Target, an antirepressor C-terminal domain-containing protein from Moraxellaceae (possibly a single domain of it): MIQQNLPFVPVKSAGTTPSYCLSTVAKMLQLSPRKFIQWLATNHYIFKRQSQSAWEAYQSHVNSNLLTHHMIRIEHRSGEVSFEMQVRVTDKGINHFTQVLA

Starting antibody Fv: VH: QVQLQESGPGLVAPSQSLSITCTVSGFSHDDYEDNWVRQPPGKGLEWLGMILSDGSTYYNSALKSRLSISKDNSKSQVFLKMNSLHTDDTARYYCARAYEFDRSYWGQGTTLTVSS VL: DIVLTQSPASLSASVGETVTITCRASGNIDDDLAWYQQKQGKSPQLLVYYADDLGDGVPSRFSGSGSGTQYSLKINSLQPEDFGSYYCQHLDFDPETFGGGTKLEIK

Modelled complex:
Amino acid sequence: MIQQNLPFVPVKSAGTTPSYCLSTVAKMLQLSPRKFIQWLATNHYIFKRQSQSAWEAYQSHVNSNLLTHHMIRIEHRSGEVSFEMQVRVTDKGINHFTQVLA
Amino acid sequence: QVQLQESGPGLVAPSQSLSITCTVSGFSHDDYEDNWVRQPPGKGLEWLGMILSDGSTYYNSALKSRLSISKDNSKSQVFLKMNSLHTDDTARYYCARAYEFDRSYWGQGTTLTVSS
Amino acid sequence: DIVLTQSPASLSASVGETVTITCRASGNIDDDLAWYQQKQGKSPQLLVYYADDLGDGVPSRFSGSGSGTQYSLKINSLQPEDFGSYYCQHLDFDPETFGGGTKLEIK
Repeated sequence: MIQQNLPFVPVKSAGTTPSYCLSTVAKMLQLSPRKFIQWLATNHYIFKRQSQSAWEAYQSHVNSNLLTHHMIRIEHRSGEVSFEMQVRVTDKGINHFTQVLA
Repeated sequence: QVQLQESGPGLVAPSQSLSITCTVSGFSHDDYEDNWVRQPPGKGLEWLGMILSDGSTYYNSALKSRLSISKDNSKSQVFLKMNSLHTDDTARYYCARAYEFDRSYWGQGTTLTVSS
Repeated sequence: DIVLTQSPASLSASVGETVTITCRASGNIDDDLAWYQQKQGKSPQLLVYYADDLGDGVPSRFSGSGSGTQYSLKINSLQPEDFGSYYCQHLDFDPETFGGGTKLEIK
């Protein structure tokens, strides 16, 4: 049985395409972070697979390069380590949301 | 382990300028917010300002004319500068790095005393 | 600018008691509110974000609530390690402001 590799992006390089987490983008757009995230969910940009899981981007918005995913390593206060997918917004995504939310 | 360490001059005369450096190590993320917060002896927390990963800065409106926040990503350093110091600026100065709202990392702080 | 007013400024309680600390905003902040704990001589630590979401590793005896302009932090069954100062913070863009703090002391 071949174990599936965990997806992650090396952090040492931000890559060639800048991207920002949802709370940062909300601040860049001068929006309430909680309202921005709720708007993204309502308008089918992001979703959760289960109520307790992390946000994920719909594939159509990943394919159009509005949103992307970044694997992050989380060290909990207990000392346990987990890996989560984090939704990021590209520069193209920021321009898109600036226009749509104007 | 993520660690933040503030270093500054300790004692400065009134009317002079403050420069404090926050050095960050062990951080594996490339998108974050760096905040400066101060606490006068025996008093509460006062937010000074922030710098986002894209370099955008925001400042406490009451202090804005005296503050400057910058960073050097190649050295993993964030800088706080404050001009025209008063004795009321005596406080412990913290840097804090946030990743989303549910994770934040704080330095231990460095004390600034403004005294003639 | 949003001003956060915490009450009470100080409070004494015994281990095992339940306490509530309040934070009133001068205008609607849309649940963009955090609570921090600061033990004497230590840096602040996040307890609650988005008004009612617990931070990583925070015990369930802590809970946040509220909406609009009125927010509360409740600590059930106080433990010895819960004594210290508590601050609310508005998490929006400029300014991100703190409340004046609440000092929780052992009775």

The site combined a helical, positively charged stretch of the target, including Lys27, Arg34 and Lys35, with strands carrying Ile72, Ile74 and Arg88. Binder residues are marked VH or VL, unmarked ones are the target's, and numbering is sequential along each chain. All structures, and whether each change helped or hurt binding, were computed without experimental confirmation.

The first design was VH Leu52Tyr/Tyr58Gly, in CDR-H2. The leucine had rested against Lys27, while the tyrosine grazed Lys27 and Met28. The pair was predicted to be strongly deleterious, so the start remained the current lead. No reliable pose emerged, leaving crowding by the new ring and loss of support from the old one as guesses.

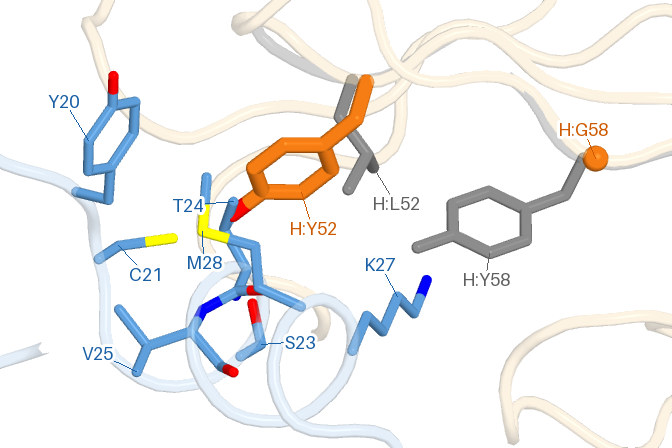
VH Leu52Tyr/Tyr58Gly overlaid on the earlier pose near Lys27 and Met28, with old side chains gray, new ones orange and target residues blue. These views use one predicted model apiece and draw its polar contacts as dashes; a bond that most other predictions lack is treated as absent in the text.

VL Phe93Tyr added a hydroxyl to a CDR-L3 ring lying against Gln30. The modelled interaction got stronger, and this became the current lead. The tyrosine touched both Lys27 and Gln30, and VH Tyr58 gained a hydrogen bond to the Lys27 backbone. A more polar ring probably suited these polar neighbours.

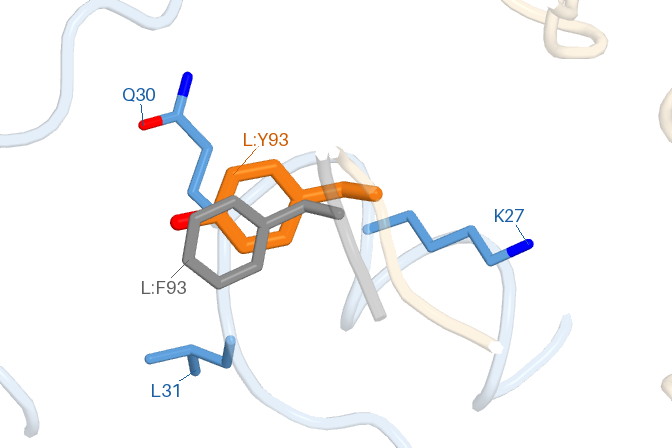
VL Phe93Tyr beside Lys27, Gln30 and Leu31.

Next came VH Asp30Asn/Asp31Phe with VL Asp32Leu. VH Asp30 had formed a salt bridge with Arg88, VH Asp31 had hydrogen-bonded to Thr24 and the Cys21 backbone, and VL Asp32 to Ser32 and the Arg34 backbone. Predicted binding fell sharply, and the changes were dropped. The complex could not be placed with confidence, but phenylalanine and leucine side chains cannot supply those hydrogen bonds.

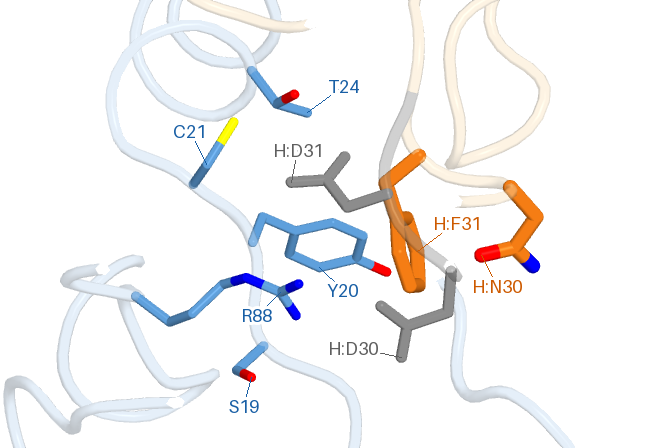
VH Asp30Asn/Asp31Phe overlaid on the earlier pose near Cys21, Thr24 and Arg88.

VL Tyr93Glu replaced the ring touching Lys27 and Gln30 with an acid. This single change was predicted to be highly deleterious and was not kept. There was no dependable structure, though the result suggested that a charge near Lys27 could not stand in for the ring.

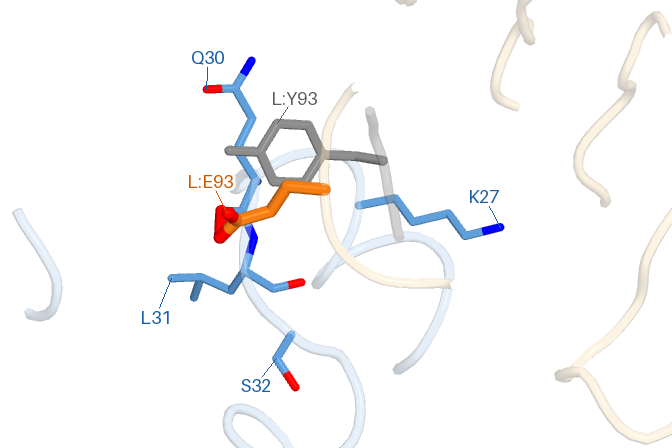
VL Tyr93Glu with Lys27, Gln30 and Leu31.

VH Tyr99Asn with VL Tyr50Leu exchanged two tyrosines. The first had contacted Ile72 and Ile74 and hydrogen-bonded to Gln86; the second had covered Pro33, Arg34 and Ile37. The modelled interaction got much weaker, and the current lead stood. Lost packing was a plausible cause, but without a trustworthy pose or separate variants, neither change could be blamed.

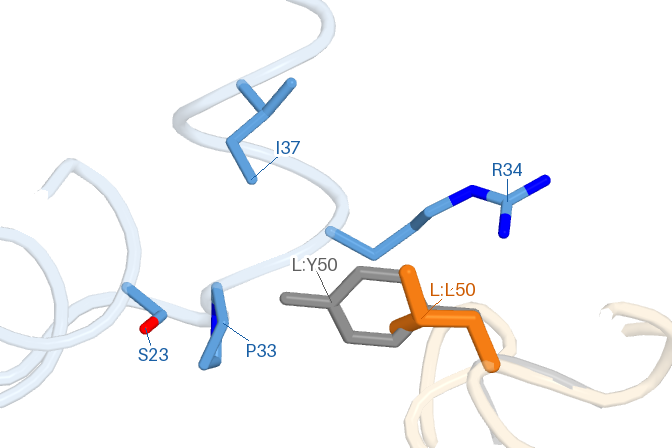
VL Tyr50Leu overlaid on the earlier pose near Pro33, Arg34 and Ile37.

Another design joined VH Leu52Gln to VL Asp30Gln/Leu91Ile. VH Leu52 had leaned on Lys27, VL Asp30 had paired with Lys35, and VL Leu91 had only brushed Pro33. The set was discarded as strongly deleterious in the prediction. Its binding mode was uncertain, though removing the charge opposite Lys35 may have contributed.

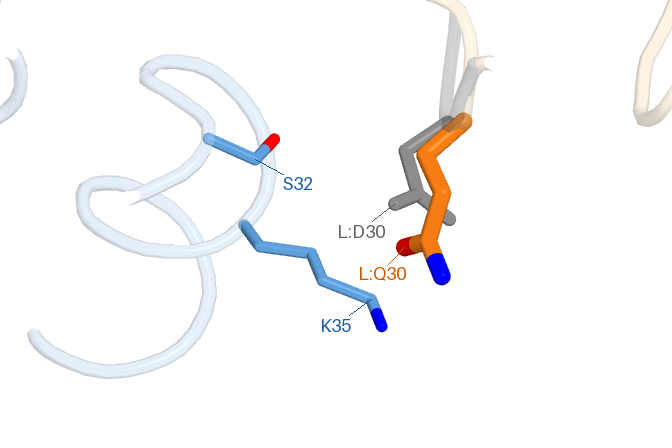
VL Asp30Gln overlaid on the earlier pose beside Ser32 and Lys35.

VH His29Asp/Phe101Gln came with VL Tyr50Ile. The histidine had touched Ile72 and Arg73, the phenylalanine Ser23, Lys27 and Pro33, and the tyrosine Pro33, Arg34 and Ile37. Computed binding was far weaker, so nothing carried forward. No convincing pose was found; possibly the replacements covered the nonpolar surface around Pro33 poorly.

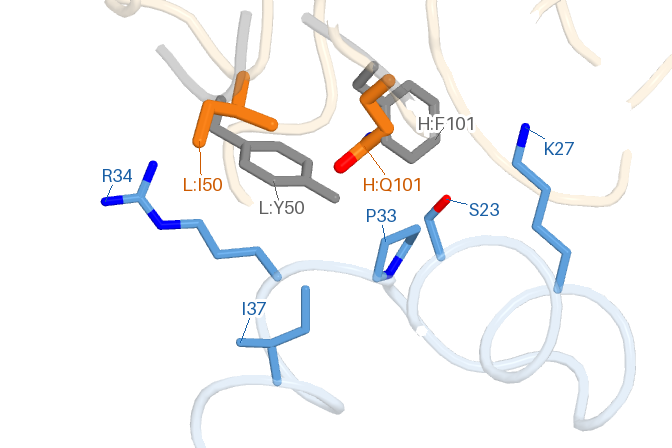
VL Tyr50Ile and VH Phe101Gln around Ser23, Pro33 and Ile37.

VH Asp31Thr/Tyr99Ser altered the aspartate bonded to Cys21 and Thr24 and the tyrosine lying on Ile72 and Ile74. The combination was predicted to be very deleterious and was set aside. The threonine made only glancing contact, the serine hydrogen-bonded to Glu84, and the pose shifted, with VH His29 losing Ile72 and Arg73. The new bonds apparently did not make up for those lost.

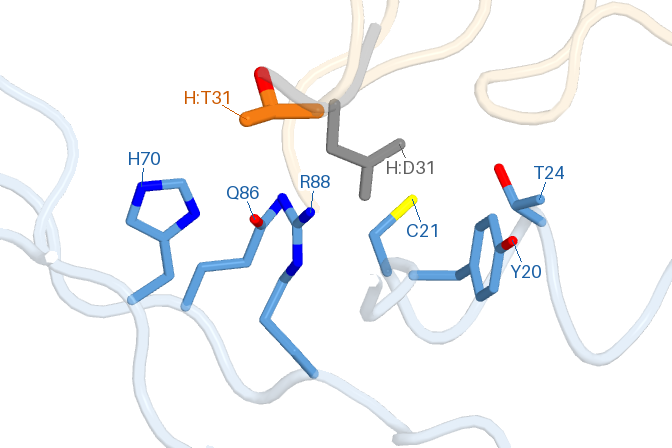
VH Asp31Thr near Cys21, Thr24, Gln86 and Arg88.

In VH Glu33Asp/Asp54Asn/Glu100Asp, the old residues had respectively paired with Lys27, touched Tyr20 and Met28, and contacted Cys21 and Gln86. The modelled interaction strengthened, making this the current lead. VH Asp33 kept the salt bridge and added a hydrogen bond to Thr24, VH Asp100 bonded to the side chain and backbone of Ser23, and VH Asn54 kept the same neighbours. Shorter acids seemed to fit the helix's hydroxyl groups better, although no change was isolated.

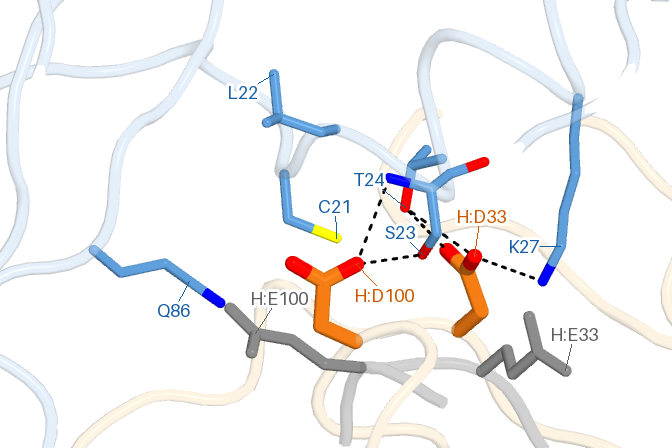
VH Glu33Asp/Glu100Asp with Ser23, Thr24, Lys27 and Gln86.

VL Asp32Trp/Asp92Phe turned two acids into aromatics. VL Asp32 had hydrogen-bonded to Ser32 and the Arg34 backbone, whereas VL Asp92 had hardly reached the target. Predicted binding dropped steeply, and both aspartates stayed. In a shifted pose, the tryptophan lay against Ser32 and Pro33 without those bonds, and the phenylalanine found no steady partner. Backbone amides at the start of a helix often favor a small acceptor, which may explain the loss.

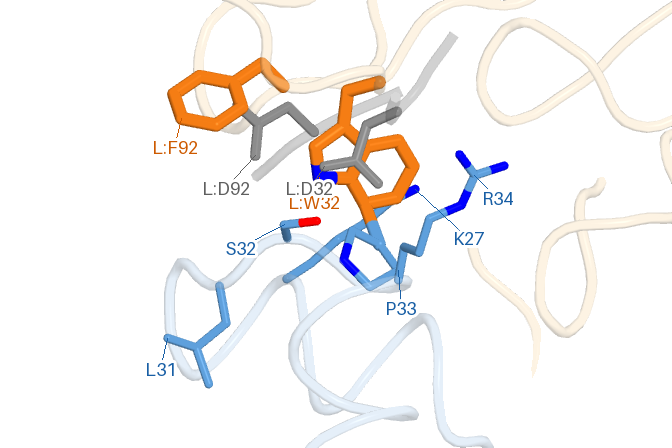
VL Asp32Trp/Asp92Phe near Ser32, Pro33 and Arg34.

VH Tyr99Gly/Arg103Leu was combined with VL Asp32Ser. Both VH residues had touched Ile74, the tyrosine also reaching Ile72 and Arg73, while the aspartate had engaged Ser32 through Arg34. The prediction was strongly deleterious, leaving the current lead in place. The model was too uncertain to show why; glycine may have loosened CDR-H3, and serine lacked the aspartate's charge.

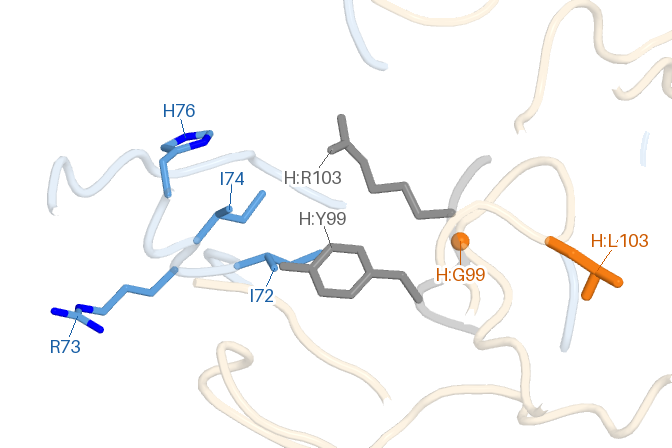
VH Tyr99Gly/Arg103Leu beside Ile72, Arg73 and Ile74.

VH Ser53Pro/Phe101Met changed a serine that skimmed Tyr20 and Thr24 and a phenylalanine by then resting on Ser23 and Ile37. Predicted to be beneficial, the pair entered the current lead. Proline settled against Tyr20 and Thr24, methionine against Ser23 and Pro33, and VH Asp31 gained a salt bridge to Arg88. A stiffer CDR-H2, a more adaptable nonpolar side chain in CDR-H3, or both could have helped.

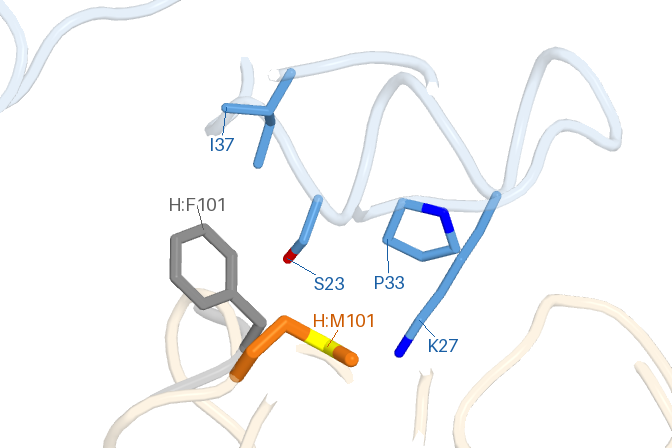
VH Phe101Met among Ser23, Lys27, Pro33 and Ile37.

VH Ala98Glu/Tyr99Leu replaced an alanine with no steady target contact and a tyrosine touching Ile72 and hydrogen-bonding to Gln86. The modelled interaction got stronger, and both changes were carried forward. The glutamate formed a salt bridge with Lys27, while the leucine merely grazed Ile74. VH Ser28 and VH Tyr32 gained hydrogen bonds to the Arg73 backbone and Arg88, respectively. The new charge pair may have outweighed the lost ring contacts.

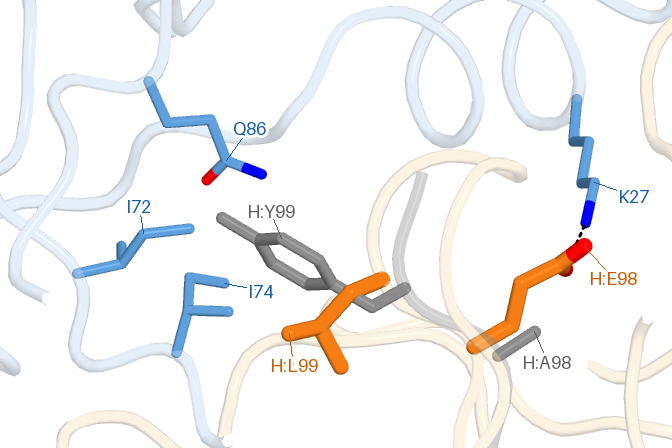
VH Ala98Glu/Tyr99Leu with Lys27, Ile72, Ile74 and Gln86.

VH Pro53Ser/Asn54Asp restored two starting residues, where proline had contacted Tyr20 and Thr24 and asparagine Met28. The reversion was predicted to be deleterious and was not adopted. Serine made only faint contact, aspartate touched Tyr20 and Met28, and the recent bonds from VH Ser28 and VH Tyr32 disappeared. This fitted a useful role for proline, although the restored charge could also have mattered.

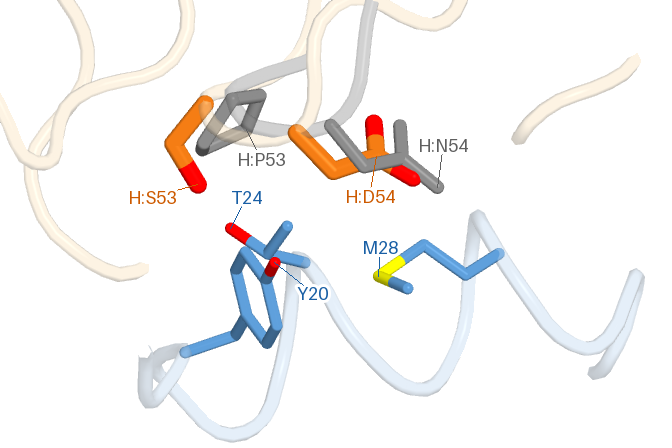
VH Pro53Ser/Asn54Asp beside Tyr20, Thr24 and Met28.

VH Tyr32Leu was tried with VL Asp32Glu/Glu96Thr. The tyrosine had bonded to Arg88, the aspartate to Ser32 and the Arg34 backbone, and the glutamate to Lys27. A much weaker modelled interaction ruled the set out. Leucine and threonine lost their predecessors' bonds, and VL Glu32 kept the bond to Ser32 but not the backbone one. Side-chain length there may have mattered as well as charge.

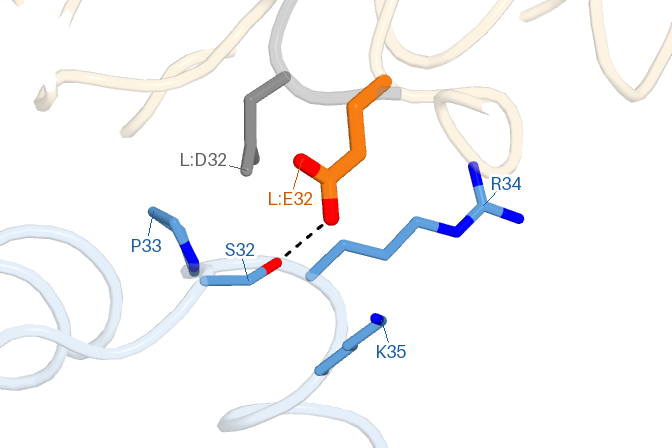
VL Asp32Glu near Ser32, Pro33 and Arg34.

VL Glu96Tyr swapped an acid paired with Lys27 for a ring. The change was predicted to be about neutral, so the current lead was retained. The tyrosine scarcely touched Lys27, VL Tyr93 lost its packing, and VL Asp92 gained a hydrogen bond to Ser32. The salt bridge was perhaps dispensable because VH Asp33 and VH Glu98 also engaged that lysine.

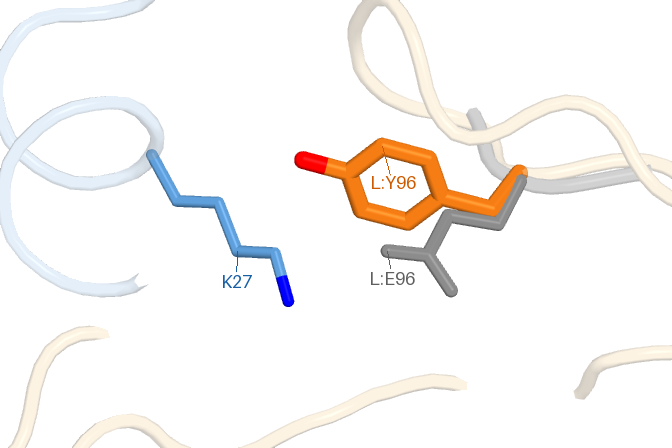
VL Glu96Tyr beside Lys27.

The best design overall, predicted to bind far more strongly than the start, carried VH Glu33Asp/Ser53Pro/Asp54Asn/Ala98Glu/Tyr99Leu/Glu100Asp/Phe101Met and VL Phe93Tyr: VH: QVQLQESGPGLVAPSQSLSITCTVSGFSHDDYDDNWVRQPPGKGLEWLGMILPNGSTYYNSALKSRLSISKDNSKSQVFLKMNSLHTDDTARYYCARELDMDRSYWGQGTTLTVSS VL: DIVLTQSPASLSASVGETVTITCRASGNIDDDLAWYQQKQGKSPQLLVYYADDLGDGVPSRFSGSGSGTQYSLKINSLQPEDFGSYYCQHLDYDPETFGGGTKLEIK

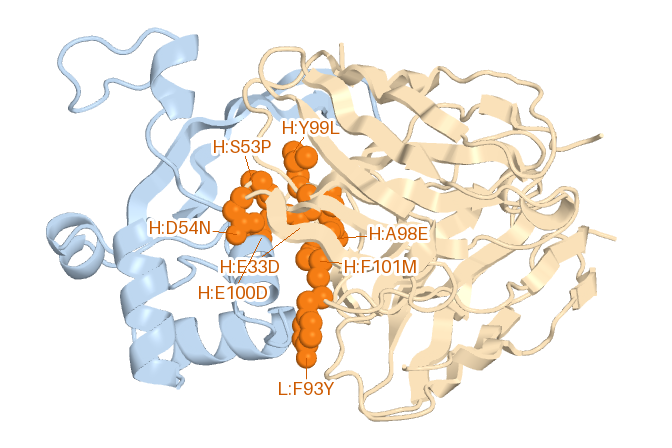
The final complex, with the target pale blue, the binder pale orange and side chains differing from the start as orange spheres.

The predictions favored well-placed acids facing the target's basic and hydroxyl groups: VH Asp33 and VH Glu98 at Lys27, VH Asp100 at Ser23, VH Asp31 at Arg88, VL Asp30 at Lys35, and VL Asp32 at Ser32 and the Arg34 backbone. Around these they favored close packing, with tyrosines at VL 50 and VL 93 and nonpolar side chains such as VH Leu52, VH Pro53 and VH Met101. Of these preferences, only the one at VL 93 was tested alone. The acid at VL 96 was replaceable, as was the ring at VH 99 when leucine arrived with VH Glu98.

The predictions argued against an acid at VL 93 and, from combined changes only, against replacing VL Asp32 or VH Asp31 or trading VL Tyr50 for a branched aliphatic residue. Negative charge seemed to suit this target where its reach matched a partner and the packing against the helices was preserved.